# Nanobody mutations against a PemK-like, MazF-like toxin

The surface this nanobody covers combines a helix, where methionines lie among charged and polar side chains, with a neighbouring patch of strands and loops. It belongs to a PemK-like, MazF-like toxin of a type II toxin-antitoxin system from Actinomycetes. All structures and binding outcomes here are computed predictions, not measurements.

Target sequence: MPPKTNTDPVEGDVYRTSPDTSASGDVHGENKRICGVVELTRRSVLTLTRTTRPEKHARKLESAKNKQMGLTKAAWWTDVNQRPLSRSWLADPDRVEYLGRLPEPESTQLAEFWQMSKMLGRTNL

Starting nanobody, the first reference: QLQLVESGGGLVQAGGSMRLSCAASRNISKMIIGWHRQAPGKQRELVAKIFHEFAIYADSVKGRFTISRDNTKNTVYLQMNSLKVEDTAVYYCAALGGLGEGDYWGQGTQVTVSS

The predicted pose of the binder on its target:
Amino acid sequence: MPPKTNTDPVEGDVYRTSPDTSASGDVHGENKRICGVVELTRRSVLTLTRTTRPEKHARKLESAKNKQMGLTKAAWWTDVNQRPLSRSWLADPDRVEYLGRLPEPESTQLAEFWQMSKMLGRTNL
Amino acid sequence: QLQLVESGGGLVQAGGSMRLSCAASRNISKMIIGWHRQAPGKQRELVAKIFHEFAIYADSVKGRFTISRDNTKNTVYLQMNSLKVEDTAVYYCAALGGLGEGDYWGQGTQVTVSS
Repeated sequence: MPPKTNTDPVEGDVYRTSPDTSASGDVHGENKRICGVVELTRRSVLTLTRTTRPEKHARKLESAKNKQMGLTKAAWWTDVNQRPLSRSWLADPDRVEYLGRLPEPESTQLAEFWQMSKMLGRTNL
Repeated sequence: QLQLVESGGGLVQAGGSMRLSCAASRNISKMIIGWHRQAPGKQRELVAKIFHEFAIYADSVKGRFTISRDNTKNTVYLQMNSLKVEDTAVYYCAALGGLGEGDYWGQGTQVTVSS
């Protein structure tokens, strides 16, 4: 199976990945999540996670099914389980799968959703 | 890079009004922009911040101050009414940076409210 990666993402790009543990050690468990990019630097990206079971205290943005991206269930983007990912992590096809970019308006809505969470002081970074 | 330049400060009598402007060197329509102030001997505090049409105010200025923006001019305003002596401070415009960028700050403009 050919790997699919994207090491030059933009806001709204979506990956399936485990947490970035760049310090070393294996990624434990099958805790892969669908992660949408909301911020970028030269060296890393910040993502929000997509879940069918959002935490009660989280702000939530509805995330519809998208068969082309393999998103087979309706779910939620949340503002509590951010995943910062280094660009070197994104280059590893054994740990990271690129799923595509959210179509508009969803891509813009996700980026603005995160900005509003920051506006409200809800950052954990 | 983003540069922010405040203007409009000065001396005003208590009960008066003043409008501060924050001109940005590039498009800020997608950014969180705020006004902070620092009085002598005190820590800098948030006064107001804006994202699109949504504004948040410090309790001490609610009802007296209004933050607004004009995206065609890349400018954010702070309208200050019913000014009190305790509003005396250097006022700074700030833009919230993204991951790893830190915040952007202007040089500040002095507001002095005399009784």

Residues are numbered sequentially along each chain, not by an antibody scheme. Each candidate is made from and compared with the reference, the best design so far.

## L96W

L96W in CDR3 is predicted to weaken binding. Leu96 rests against target Lys118, whereas the tryptophan candidate cannot be placed reliably. The indole may be too bulky for this spot, and leucine stays.

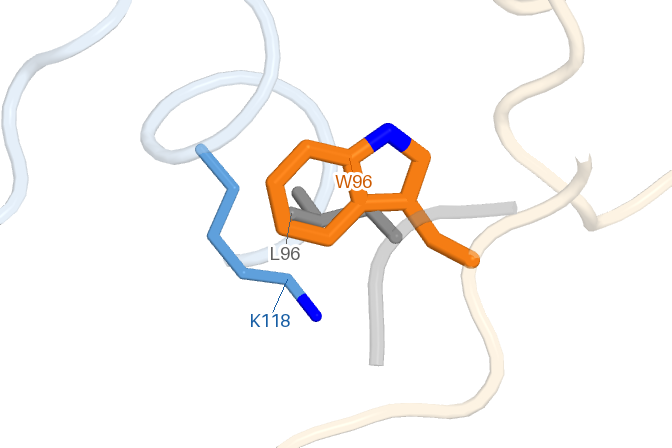
L96W beside target Lys118, with the old side chain in gray, the new one in orange and the target in blue. The close-ups each come from a single predicted structure, whose polar contacts are dashed; only those that persist from model to model count as bonds in the text.

## I56V

The modelled interaction gets weaker with I56V in CDR2. Ile56 lies against Met119 on the target helix, while valine, one carbon smaller, hardly reaches it. Lost hydrophobic contact is the likely cost.

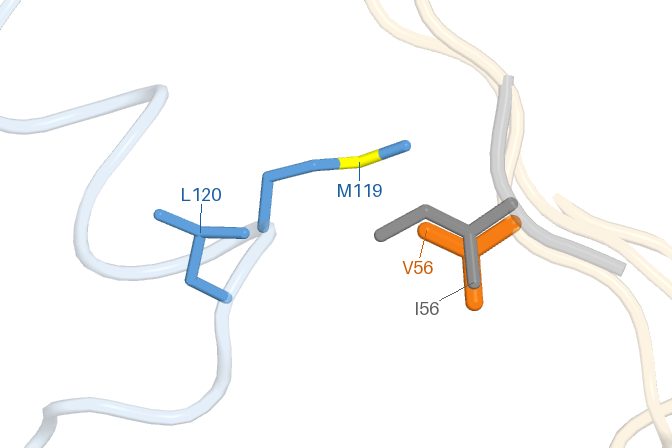
I56V with target Met119 and Leu120.

## K49L

K49L in CDR2 is expected to reduce affinity sharply. Lys49 both lies along target Met119 and hydrogen-bonds to its backbone; with leucine, the binding geometry is uncertain. Leucine offers hydrocarbon but no side-chain donor, which suggests that the lysine's amine matters.

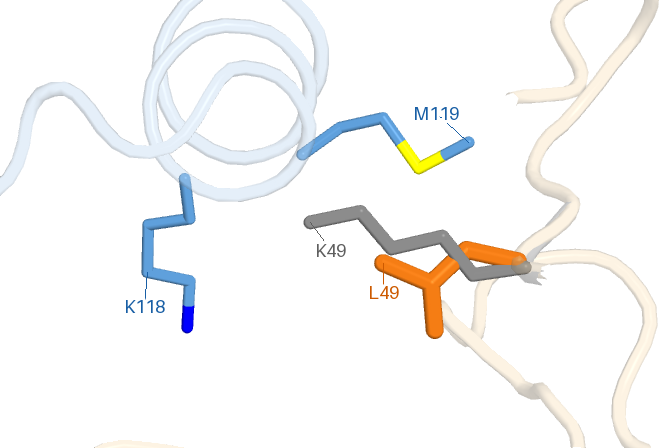
K49L overlaid on the reference pose, near target Lys118 and Met119.

## K30R

K30R in CDR1 is predicted to improve binding. Lys30 only grazes target Gln115, but Arg30 forms salt bridges with target Glu11 and Glu112, plus a backbone hydrogen bond to Gln115. The charge is unchanged, so the gain probably comes from arginine's longer reach and broad guanidinium group. This candidate becomes the reference.

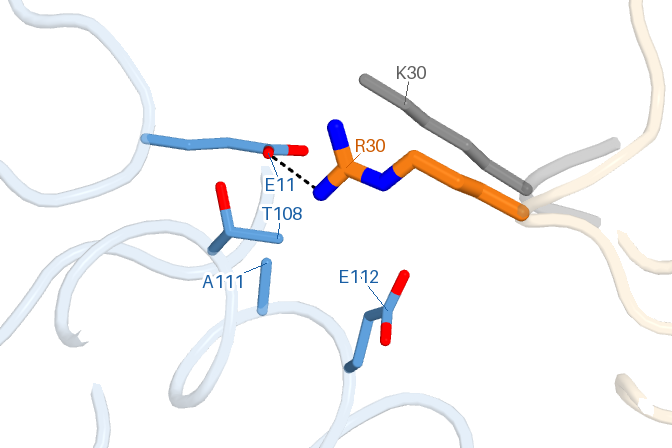
K30R among target Glu11, Thr108, Ala111 and Glu112.

## G100N

Predicted binding is essentially unchanged by G100N in CDR3. Asparagine settles against target Thr41, which glycine scarcely meets. The extra contact brings no evident benefit, so the reference keeps Gly100.

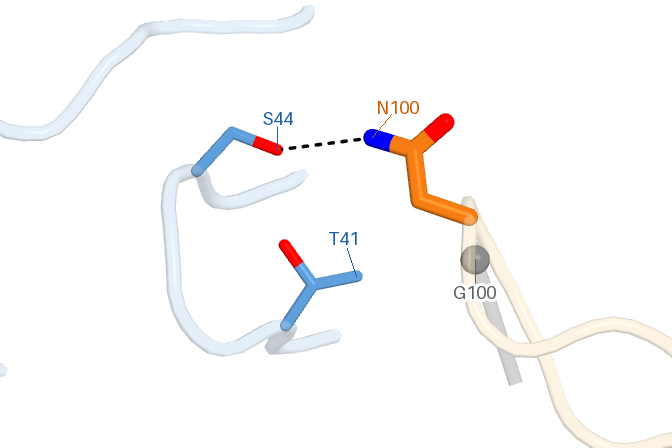
G100N with target Thr41 and Ser44.

## I32W

With I32W in CDR1, the modelled interaction gets much weaker. Ile32 fits against target Lys118 and Met119, and no dependable arrangement emerges for its replacement. A large, rigid ring plausibly crowds the helix where a compact aliphatic group fits.

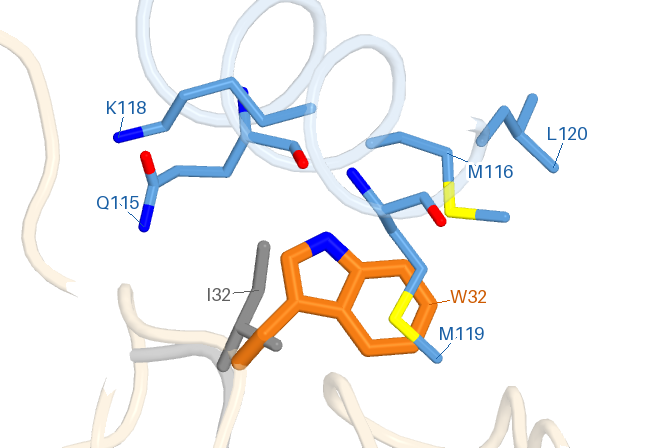
I32W overlaid on the reference pose, beside target Gln115, Met116, Lys118 and Met119.

## F51I

F51I in CDR2 is predicted to impair binding severely. Phe51 spans target Glu112, Gln115, Met116 and Met119, whereas the isoleucine candidate has no convincing placement. Hydrophobicity alone seems insufficient to replace a flat ring lying across the helix.

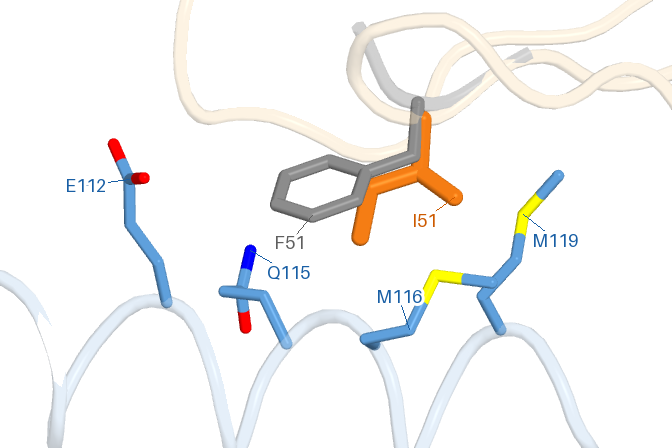
F51I overlaid on the reference pose, with target Glu112, Gln115, Met116 and Met119.

## L99F

L99F in CDR3 is expected to enhance affinity. Leu99 contacts target Glu39, Thr41, Val45 and Leu46. Phe99 keeps the backbone hydrogen bond to Glu39 and the contact with Leu46, and extends to target Pro84 and Leu125. These nonpolar partners appear to suit the ring, although binder Phe51 loses touch with target Glu112. The reference now carries K30R+L99F.

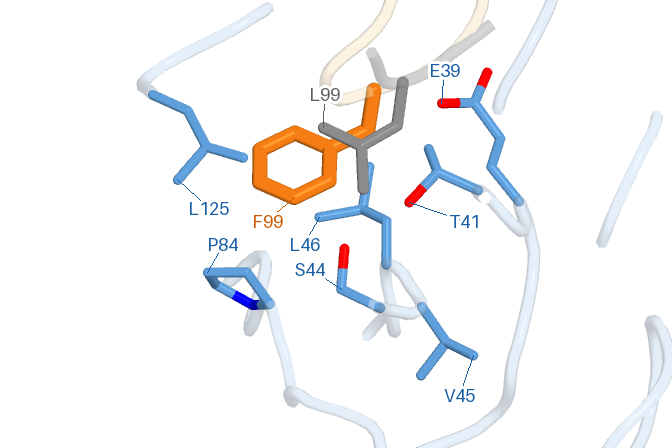
L99F among target Glu39, Thr41, Leu46, Pro84 and Leu125.

## F51M

F51M is predicted to weaken binding greatly. Methionine touches the same target residues as phenylalanine: Gln115, Met116 and Met119. However, the nanobody shifts, and target Glu112 loses both its salt bridge to binder Arg30 and its packing with binder His52. The rigid ring may therefore help hold its neighbours in register.

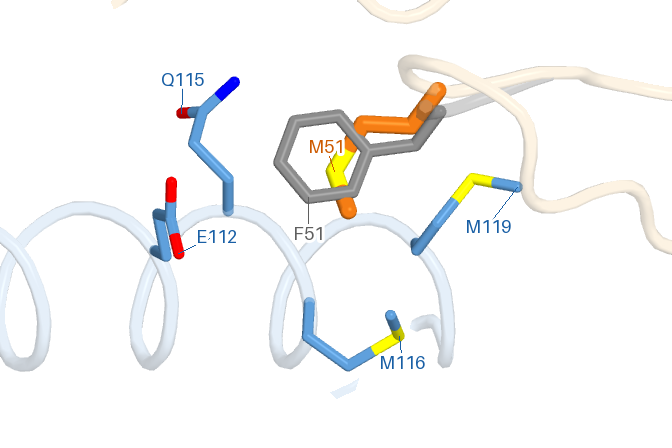
F51M facing target Glu112, Gln115, Met116 and Met119.

## F99M

Affinity is expected to fall with F99M. The backbone hydrogen bond to target Glu39 survives, as do contacts with target Leu46 and Pro84, while Val45 replaces Leu125 as a partner. A flexible chain probably fills this patch less well than an aromatic ring, so Phe99 remains.

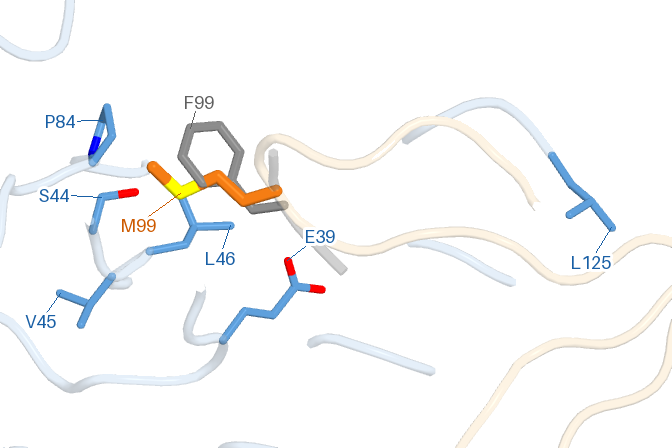
F99M with target Glu39, Val45, Leu46, Pro84 and Leu125.

## K49D

K49D makes the modelled interaction far weaker. In place of lysine's hydrogen bond and packing at target Met119, there is no well-defined complex. Aspartate is short and negative and, like leucine, lacks a side-chain donor, consistent with a need for lysine's reach and amine.

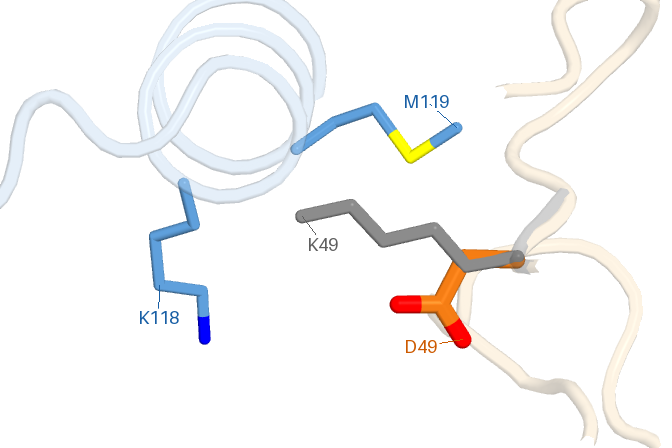
K49D overlaid on the reference pose, near target Lys118 and Met119.

## I56F

I56F is predicted to impair binding. Despite its size, phenylalanine keeps little of isoleucine's contact with target Met119, and binder Phe99 also loses target Leu125. Shape seems to count for more than hydrophobic bulk here.

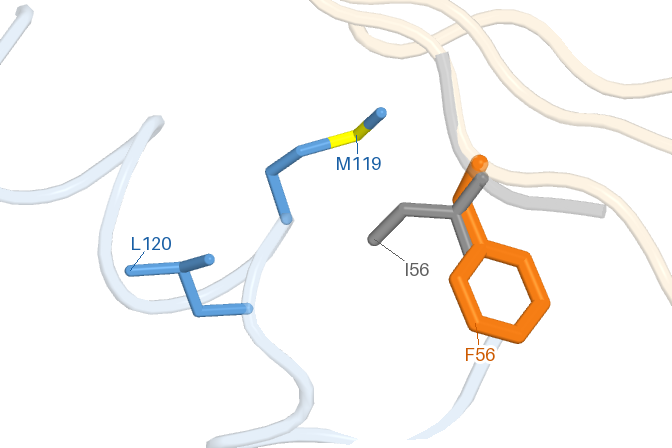
I56F beside target Met119 and Leu120.

## H52L

H52L in CDR2 leaves expected affinity about level. Leucine still touches target Glu112 but gives up histidine's hydrogen bond to it. That glutamate also loses its salt bridge to binder Arg30 while gaining contact with binder Phe51. The added packing may offset the polar losses, and His52 is retained.

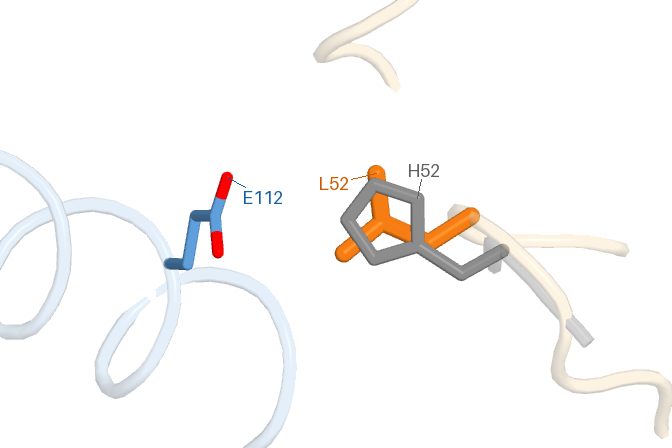
H52L next to target Glu112.

## I56H

I56H is expected to reduce affinity. The polar imidazole only brushes target Met119, where isoleucine sits closely. Valine, phenylalanine and histidine all loosen the same contact, pointing to a specific fit for Ile56.

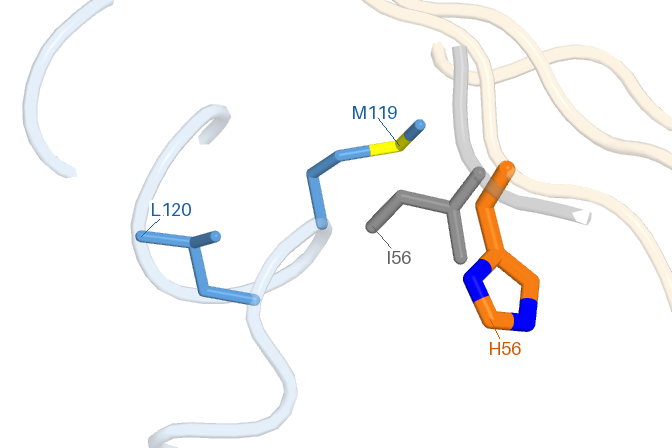
I56H near target Met119 and Leu120.

## R30H

The modelled interaction weakens with R30H. The backbone hydrogen bond to target Gln115 persists, but the salt bridges to target Glu11 and Glu112 disappear, presumably because histidine is shorter and mostly neutral. Elsewhere, binder His52 loses packing with Glu112, and binder Phe99 picks up target Val45. Arg30 stays.

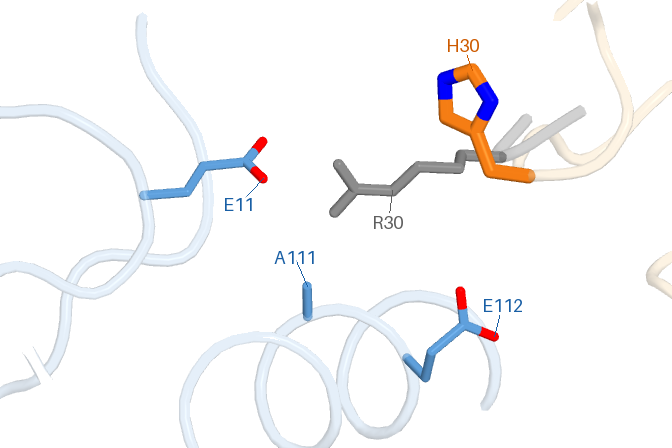
R30H with target Glu11, Ala111 and Glu112.

## G98L

G98L in CDR3 is predicted to strengthen binding. Glycine has only glancing contact with target Glu39 and Lys118, while leucine lies against target Glu39 and Thr41, likely filling unused space. Target Leu125 also changes partners, from binder Phe99 to Leu96. The mutation joins the reference.

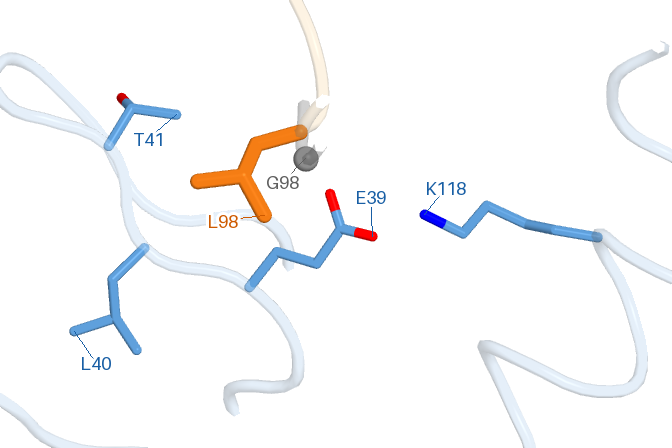
G98L among target Glu39, Leu40, Thr41 and Lys118.

## G34W

G34W in CDR1 is predicted to impair binding heavily. Neither residue makes lasting contact with the target, and the loss of packing between binder Leu96 and target Leu125 hardly explains so large an effect. Tryptophan may disturb the nanobody's own loop packing.

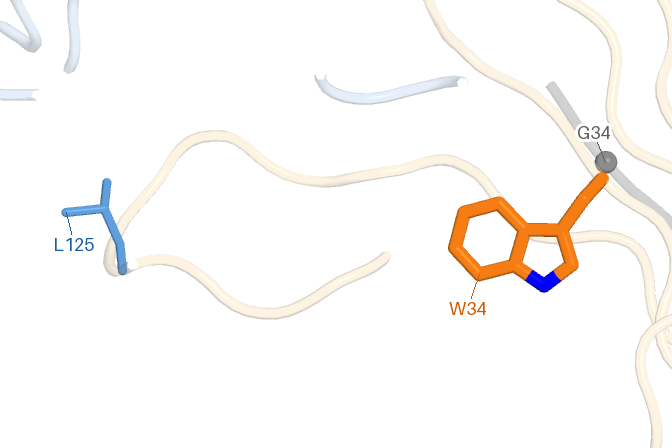
G34W with target Leu125.

## K30R+G98L+L99F

The best design overall carries K30R+G98L+L99F. It is predicted to bind much more strongly than the start, and its interface is modelled with confidence.

Final sequence: QLQLVESGGGLVQAGGSMRLSCAASRNISRMIIGWHRQAPGKQRELVAKIFHEFAIYADSVKGRFTISRDNTKNTVYLQMNSLKVEDTAVYYCAALGLFGEGDYWGQGTQVTVSS

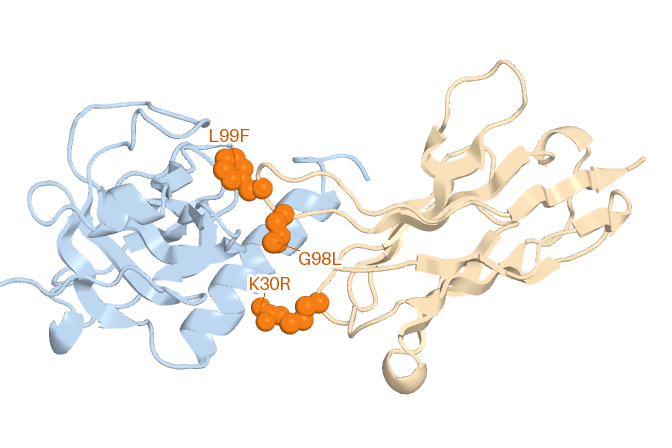
The whole final complex, with the target in pale blue, the binder in pale orange and the K30R+G98L+L99F side chains as orange spheres.

## What this target wants from a binder

On the helix, the predictions favor a close fit around target Met119: compact aliphatic groups at binder Ile32 and Ile56, an aromatic ring at Phe51, and a long hydrogen-bond donor at Lys49. Binder Phe54 covers target Met116 but is untested. Target Glu11 and Glu112 are best met by arginine at binder position 30.

On the strands and loops, the predictions favor hydrophobic CDR3 side chains, with Leu98 against target Glu39 and Thr41, and Phe99 against target Leu46 and Pro84. Binder Leu96 spans target Lys118 and Leu125. H52L and G100N are tolerated without predicted gain.

The changes to avoid in the binder are tryptophan at 32, 34 or 96, loss of the ring at 51 or 99, loss of the amine at 49, histidine at 30, and reshaping of Ile56.